The target is the protein with UniProt accession Q2FT37.

Target sequence: MGHHLKRVVSPKSWGIPRKTDKFVTKTSPGPHNKNALPIVVWARDQMGIVRNMKEAKHVLREREIIVNGRPVRHPDMGIGIFDIVSIPKSGKHYRILRDKKGRHVTIPIDEDAASSRLVKITNKTIVKGGRIQLNLRDGSNVLTDKQYKSGDSIVLSLKEGQKNEIIDHFPFQPGNMAMIIGGKHSGVVGRIIEHIPVPGSLPNRVILKDESSGESFETIDEYVVMVGRESPAIDRWGIEE

Starting antibody Fv, numbered sequentially along each chain: VH: QVQLVQSGAEVKKPGASVKVSCKASGYTFTHYFMHWVRQAPGQGLEWVGWINPKNGGTFYAQKFRGRVTMTRDTSISTAYMELSRLRSDDTAVYYCARDYDWISGYSDYWGRGTLVTVSS VL: QAVLTQPPSVSGAPGQRVTISCTGSSSNIGAGYDVHWYQQLPGTAPKLLIYGNSNRPSGVPDRFSGSKSGTSASLAITGLQAEDEADYYCQSYDSSLNAVVFGGGTQLTVL

Here is the predicted structure of the unmutated complex.
Amino acid sequence: MGHHLKRVVSPKSWGIPRKTDKFVTKTSPGPHNKNALPIVVWARDQMGIVRNMKEAKHVLREREIIVNGRPVRHPDMGIGIFDIVSIPKSGKHYRILRDKKGRHVTIPIDEDAASSRLVKITNKTIVKGGRIQLNLRDGSNVLTDKQYKSGDSIVLSLKEGQKNEIIDHFPFQPGNMAMIIGGKHSGVVGRIIEHIPVPGSLPNRVILKDESSGESFETIDEYVVMVGRESPAIDRWGIEE
Amino acid sequence: QVQLVQSGAEVKKPGASVKVSCKASGYTFTHYFMHWVRQAPGQGLEWVGWINPKNGGTFYAQKFRGRVTMTRDTSISTAYMELSRLRSDDTAVYYCARDYDWISGYSDYWGRGTLVTVSS
Amino acid sequence: QAVLTQPPSVSGAPGQRVTISCTGSSSNIGAGYDVHWYQQLPGTAPKLLIYGNSNRPSGVPDRFSGSKSGTSASLAITGLQAEDEADYYCQSYDSSLNAVVFGGGTQLTVL
């Protein structure tokens, strides 16, 4: 028996009709935060590829769905923005993004694009032996000998033999391109103008320029994900065309 | 009884566009991906792409990207394939085919095909 | 130019066994992708014959069988009958092309 919540209180980011069923699957603890979409909601309600929980459980027990290089075993496991979802037997690959209304959308991608994932560094920890552990927005971590900063994005390989290798890096700094993943400006791609540290427990502020409108706007640093350097990497990350 | 009924044969000049339809019946249209596959006269089968009728998501073979658009109308259970900037080597029978096992990617039911002839 | 290689034709007498090969590469069959087979009678659309390497859909006689090994697959037809005269296509997926791929087809003649 999985976790359930009433459908009318489900997050809008899941993009499901809130008044068609009484209950939906509640996400279990794991990668991503409370806005994570349960894999069964994705498969049944967004993709239409399974009809019910019984069929979903069967597909998952057969390891037919791979998320970020690992088979999903539980229908309540959550997926979120920038996750890679693959069906290896048919060569179908997807990236999870958000639209301008903050809803999860599923973008079909080719094999090469599916061989890596973008992830934000939330903080870092020094572990035994003096190595650096990067703690990532999706709740995972990686070890590195190189200097990276909180707020940077890294690109991790999903290829066999290279899993979790850092293959690219987008520093959180003025001039680099970012996507906004929350708040009023969700879905906007903009260029960092200024990072304004705020003392105490209040969020740090970030000023960006929306490249499409030329207008500047402000958000908090937790909503900022770096998606490129001076030039946007938009095509690689399947951001809206 | 699953049926895929395709639109009739078309004759087009080079540079034109064609839009082929595929009306599905006998099953829930949004539960199965739809492939488009073509066959030039005397030749083998060539995959064009697929559409997910549930959400409208598409994926095209590289050869056709920029020239093909696949759409659907769920209210009438109909899939469409539009091919633009036609050339003589686009002359083929165009099939719609239902993807039964989205995991393995095989097609269990096929339309009868739509002949598209491109000639000057 | 078919990604998967099939012999252009094969023949057999009624009652005999024939096999049709489907040879791929490390980016398709050799990468572990399933092979499916279709029968196309003259003037008709393809019909699913074998899926998932070796499974028969309902209504397909057990004299049709499929197998896969390494980078290749094979369709076997035993007890050959006149009605088996058709074109046969294998299908798989190719990760380097990001595409569903078909064999070039094999014309089966029943003597």

All structures and binding effects described here come from computation, not from measurement.

## Step 1: heavy-chain T58Y

The short version for heavy-chain T58Y: likely no change in predicted binding. The threonine, in CDR-H2, only grazes target P108, and the larger tyrosine does the same. Elsewhere, heavy-chain H31 loses its packing against target R51, and light-chain Y93 against target S90, at no apparent net cost. The starting design remains the best design so far.

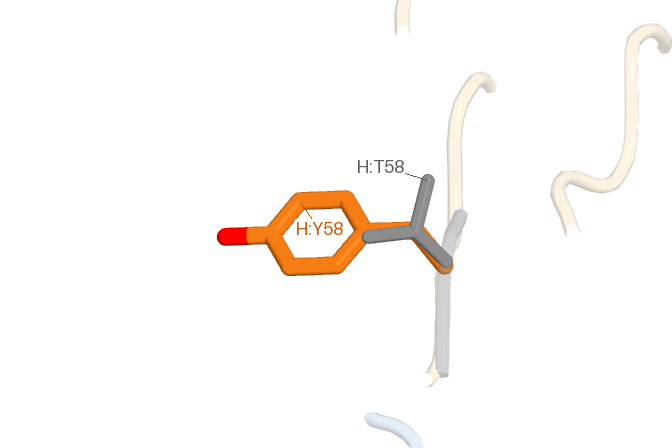
Heavy-chain T58Y, with the old side chain in gray and the new one in orange; target residues, blue in close-ups, are too distant to be drawn here. Only one of the repeated predictions is pictured each time, with dashes for its possible hydrogen bonds; a bond that most other predictions lack is treated as absent in the text.

## Step 2: heavy-chain S104T

Heavy-chain S104T is expected to leave the complex with the target about as stable as before. This CDR-H3 serine lightly touches target S90. Threonine keeps the hydroxyl, adds a methyl group and also brushes target K89, but neither contact is substantial. Serine stays.

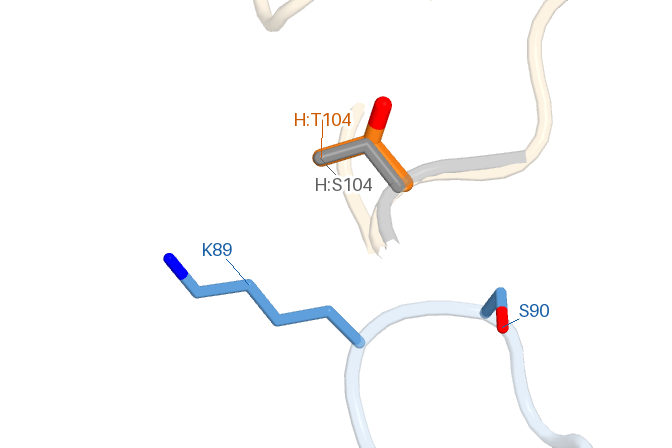
Heavy-chain S104T beside target K89 and S90.

## Step 3: heavy-chain S104F

Heavy-chain S104F makes predicted binding no different to speak of. Where serine only skims target S90, the phenyl ring rests against target K89. The model also gains a hydrogen bond and packing between heavy-chain Y32 and target H3, and a salt bridge between heavy-chain R72 and target E241. More contacts need not mean a better design, and the substitution is set aside.

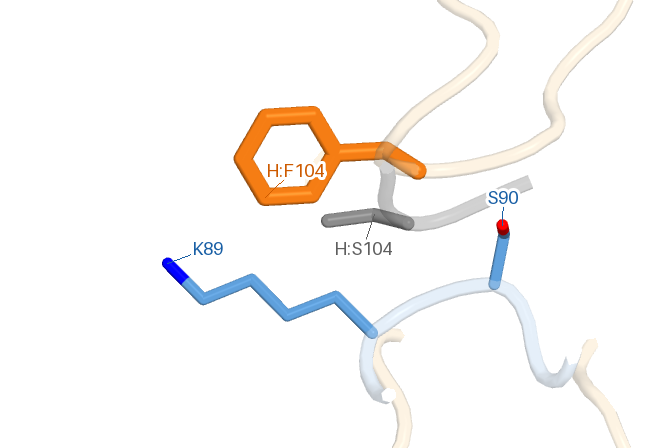
Heavy-chain S104F with target K89 and S90.

## Step 4: heavy-chain S104R

In the heavy-chain S104R variant, predicted recognition of the target is slightly improved over the best design so far. The light touch of serine on target S90 gives way to a positive charge close to target K89. Like charges ordinarily repel, so the contacts do not explain this small gain. S104R is carried forward.

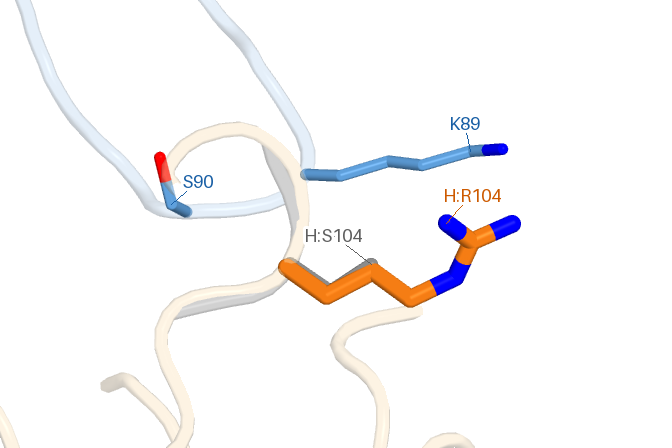
Heavy-chain S104R near target K89 and S90.

## Step 5: heavy-chain I103D

For heavy-chain I103D, the prediction in short is much worse binding. The CDR-H3 isoleucine lies against target E64 and K89, while its backbone hydrogen-bonds to that of target S90. Aspartate keeps this backbone pairing but trades the packing for contact and a salt bridge with target R63, which also pairs with heavy-chain D101. Further packing disappears between heavy-chain F33 and target I49, light-chain Y93 and target S90, and light-chain S95 and target E111.

Charged residues have hydrocarbon stems on which an isoleucine can rest. The new salt bridges probably cannot repay the loss of that fit and the cost of bringing a carboxylate near target E64. Isoleucine stays.

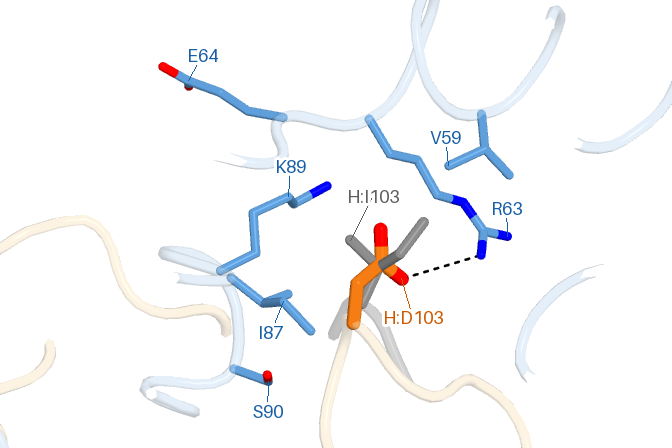
Heavy-chain I103D among target V59, R63, E64, I87, K89 and S90.

## Step 6: heavy-chain F33V + F59L

Note that heavy-chain F33V + F59L is expected to weaken the complex greatly. Heavy-chain F33, in CDR-H1, sits against target I49 and K92, and heavy-chain F59, in CDR-H2, covers target P108, I109 and D110. With both rings replaced, the antibody cannot be placed reliably on the target. Valine and leucine are still hydrophobic, which suggests that size or a flat aromatic face matters at one or both sites. Their separate effects are unknown, and neither is kept.

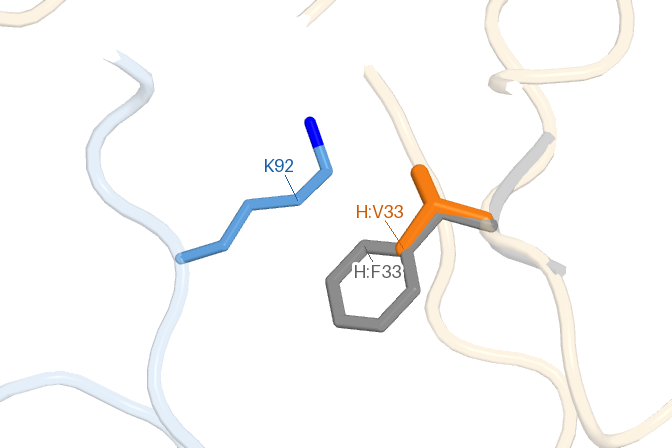
Heavy-chain F33V with target K92, the old binder overlaid on the new pose.

## Step 7: heavy-chain N55R

Heavy-chain N55R makes computed binding far weaker. The CDR-H2 asparagine hydrogen-bonds to the backbone of target Q46, whereas the arginine variant has no trustworthy pose. A bond to the backbone demands a particular distance and direction, which a long, charged side chain probably cannot meet from the same position. Asparagine stays.

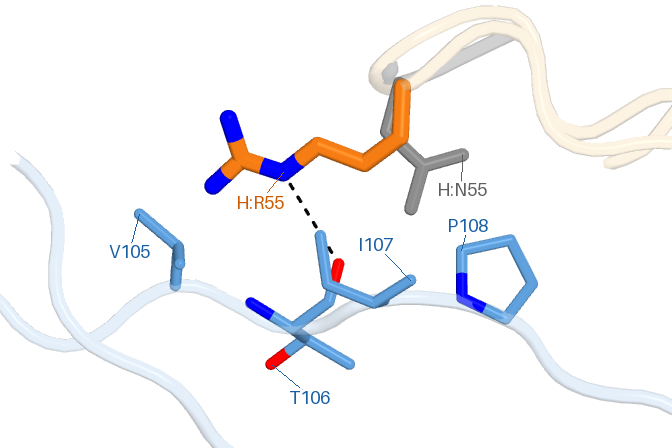
Heavy-chain N55R with target V105, T106, I107 and P108, the old binder overlaid on the new pose.

## Step 8: light-chain S95E

In the light-chain S95E variant, modelled recognition of the target is far poorer than in the best design so far. The small CDR-L3 serine fits against target E111. Glutamate would bring extra bulk and a second negative charge to that spot, so crowding or repulsion is a plausible cause, although the new pose is too uncertain to show either. Serine is retained.

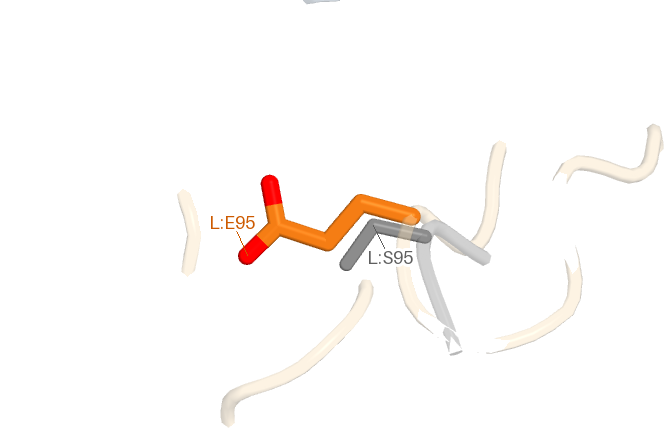
Light-chain S95E, with the old binder superimposed on the new pose and no target residue near enough to draw.

## Step 9: heavy-chain F33Y + K54N

The short version for heavy-chain F33Y + K54N: better predicted binding. Tyrosine at position 33 keeps the ring against target K92, gives up the packing on target I49 and adds a hydrogen bond to target Y94. At position 54, in CDR-H2, asparagine preserves the lysine's contacts with target M47 and G48 and adds hydrogen bonds to the backbone of target D45 and Q46. Heavy-chain Y32 also gains a hydrogen bond to target R51.

Target D45 and Q46 lie near the end of a helix, where backbone carbonyls are often free to accept bonds from an amide. Both substitutions are thus chemically plausible contributors, and neither can be credited alone. Both are carried forward with heavy-chain S104R.

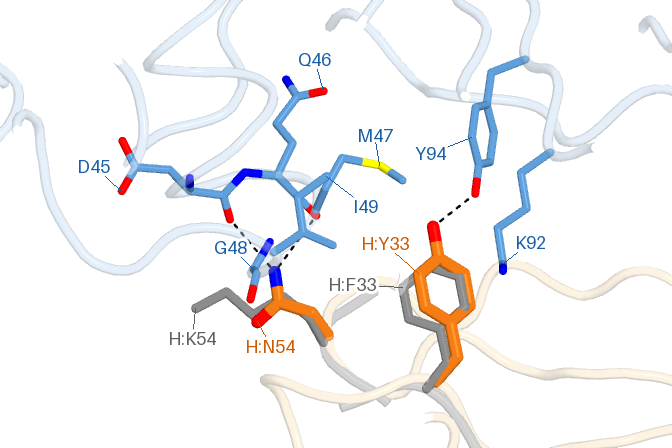
Heavy-chain F33Y + K54N with target D45, Q46, M47, G48, I49, K92 and Y94.

## Step 10: heavy-chain D99S + light-chain Y33Q

Heavy-chain D99S + light-chain Y33Q is expected to leave the complex much weaker. The CDR-H3 aspartate forms a salt bridge with target K92, while the CDR-L1 tyrosine makes only glancing contact with target P88, K89, G91 and E111. The variant yields no dependable model of the complex. Since serine cannot form a salt bridge, the lost charge is the likelier cause, but the paired change does not establish it. Both substitutions are dropped.

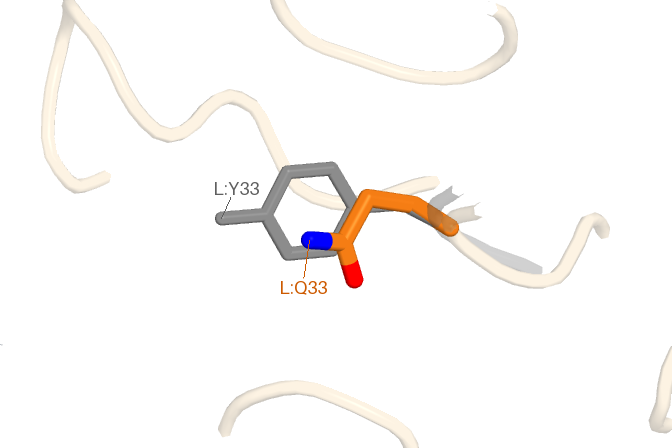
Light-chain Y33Q, with the old binder superimposed on the new pose and no target residue within drawing range.

## Step 11: heavy-chain G57K

Heavy-chain G57K makes predicted binding much weaker. This CDR-H2 glycine scarcely meets target P108, yet with lysine in its place the antibody's position becomes uncertain. So slight a contact does not explain the loss. There may be no room for a long side chain, or the loop may need a backbone shape that favors glycine. Glycine stays.

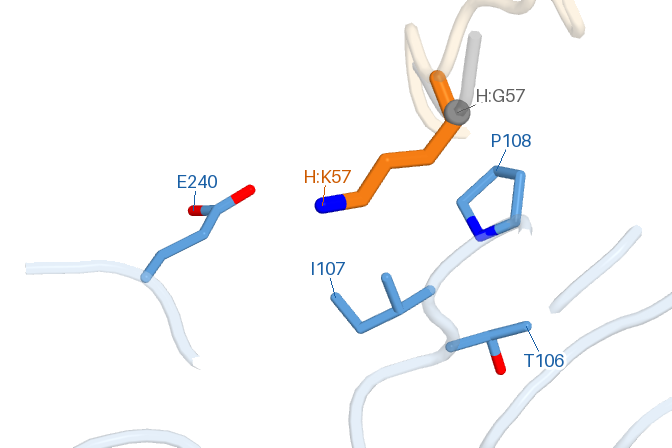
Heavy-chain G57K with target T106, I107, P108 and E240.

## Step 12: heavy-chain D99E + light-chain N98S

With heavy-chain D99E + light-chain N98S, computed recognition of the target is improved over the best design so far. Glutamate keeps the salt bridge to target K92 with a side chain one methylene longer. In CDR-L3, serine does what asparagine does, lying against target D110 and hydrogen-bonding to the backbone of target E111. Light-chain Y93 gains packing and a hydrogen bond with target E111, while heavy-chain I103 loses a hydrogen bond to target S90 but keeps their backbone pairing.

The altered lengths may let the loops settle more comfortably, though the share of each substitution is unknown. Both are carried forward.

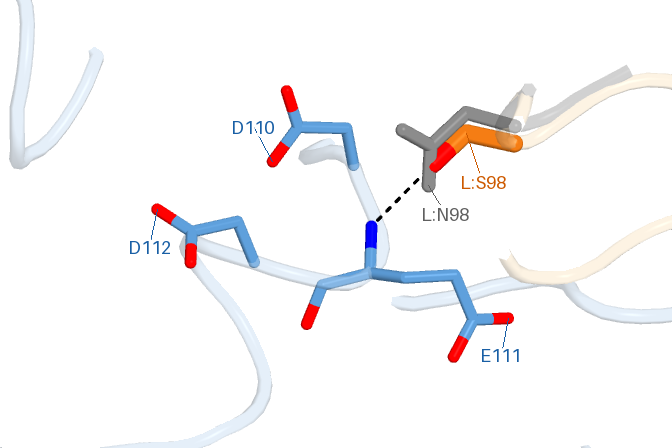
Light-chain N98S beside target D110, E111 and D112.

## Step 13: heavy-chain I103N

For heavy-chain I103N, the prediction in brief is worse binding. Asparagine hydrogen-bonds to target E64 but loses the isoleucine's packing on target E64 and K89 and its backbone pairing with target S90. The backbone of neighboring heavy-chain W102 switches its hydrogen bond from target S90 to K92. New packing of heavy-chain W102 on target E64, and of heavy-chain H31 on target G48, does not compensate. As with aspartate, a polar contact seems a poor replacement for a nonpolar fit here, and isoleucine stays.

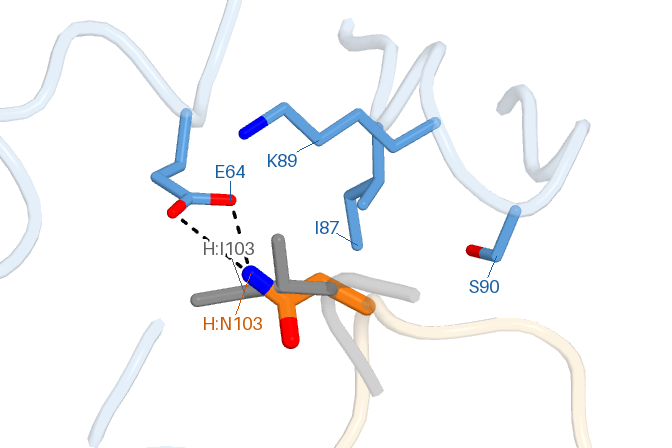
Heavy-chain I103N among target E64, I87, K89 and S90.

## Step 14: heavy-chain E99M + light-chain S98N

Note that heavy-chain E99M + light-chain S98N is expected to weaken the complex severely. The glutamate pairs with target K92 and the serine contacts target D110 and E111, but no reliable pose emerges for their replacements. Light-chain N98 makes those same contacts in earlier designs, so suspicion falls on methionine, which has roughly the reach of glutamate without its charge. This inference agrees with step 10, although neither step isolates position 99. Neither substitution is kept.

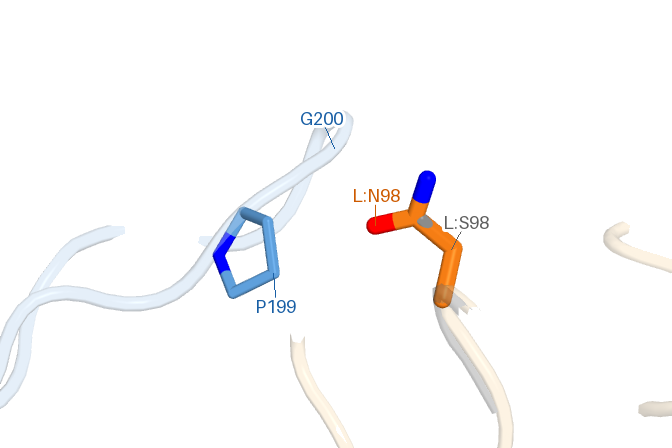
Light-chain S98N with target P199 and G200, the old binder overlaid on the new pose.

## What the predictions favor

The best design overall carries heavy-chain F33Y + K54N + D99E + S104R and light-chain N98S. It is predicted to bind far better than the starting design, and its interface is modelled with confidence.

Final sequence: VH: QVQLVQSGAEVKKPGASVKVSCKASGYTFTHYYMHWVRQAPGQGLEWVGWINPNNGGTFYAQKFRGRVTMTRDTSISTAYMELSRLRSDDTAVYYCAREYDWIRGYSDYWGRGTLVTVSS VL: QAVLTQPPSVSGAPGQRVTISCTGSSSNIGAGYDVHWYQQLPGTAPKLLIYGNSNRPSGVPDRFSGSKSGTSASLAITGLQAEDEADYYCQSYDSSLSAVVFGGGTQLTVL

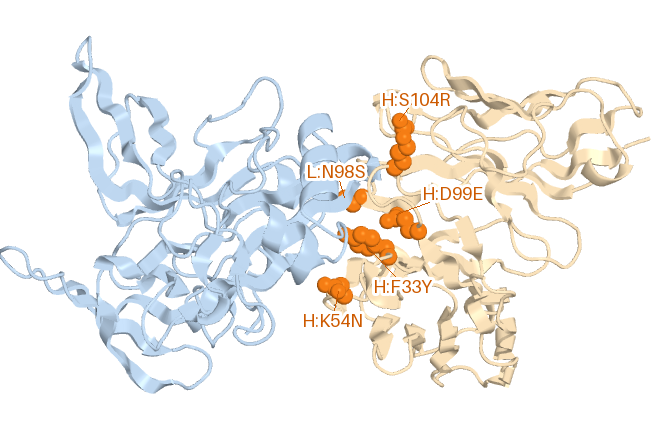
The whole final complex, with the target in pale blue, the binder in pale orange and the side chains that differ from the start as orange spheres.

The predictions favor a binder that meets target K92 with an acid at heavy-chain 99 and aromatic rings at heavy-chain 33 and 50, here glutamate, tyrosine and tryptophan. Nonpolar side chains carry much of the remaining interface: heavy-chain W102 against target I49, V59, I65 and I87, heavy-chain I103 against target E64 and K89, and heavy-chain F59 across target P108 to D110.

Short polar side chains suit the target's accessible backbone. Asparagines at heavy-chain 52, 54 and 55 bond to target D45 to M47, while serines at light-chain 95 and 98 join light-chain Y93 around target E111. Heavy-chain 58 and 104 tolerate the substitutions tried, with a slight preference for arginine at 104.

On the heavy chain, the predictions argue against a polar or acidic residue at 103 and long basic residues at 55 or 57. On the evidence of paired substitutions, they also disfavor removing the charge at 99 or both rings at 33 and 59. On the light chain, they argue against an acid at 95, beside target E111.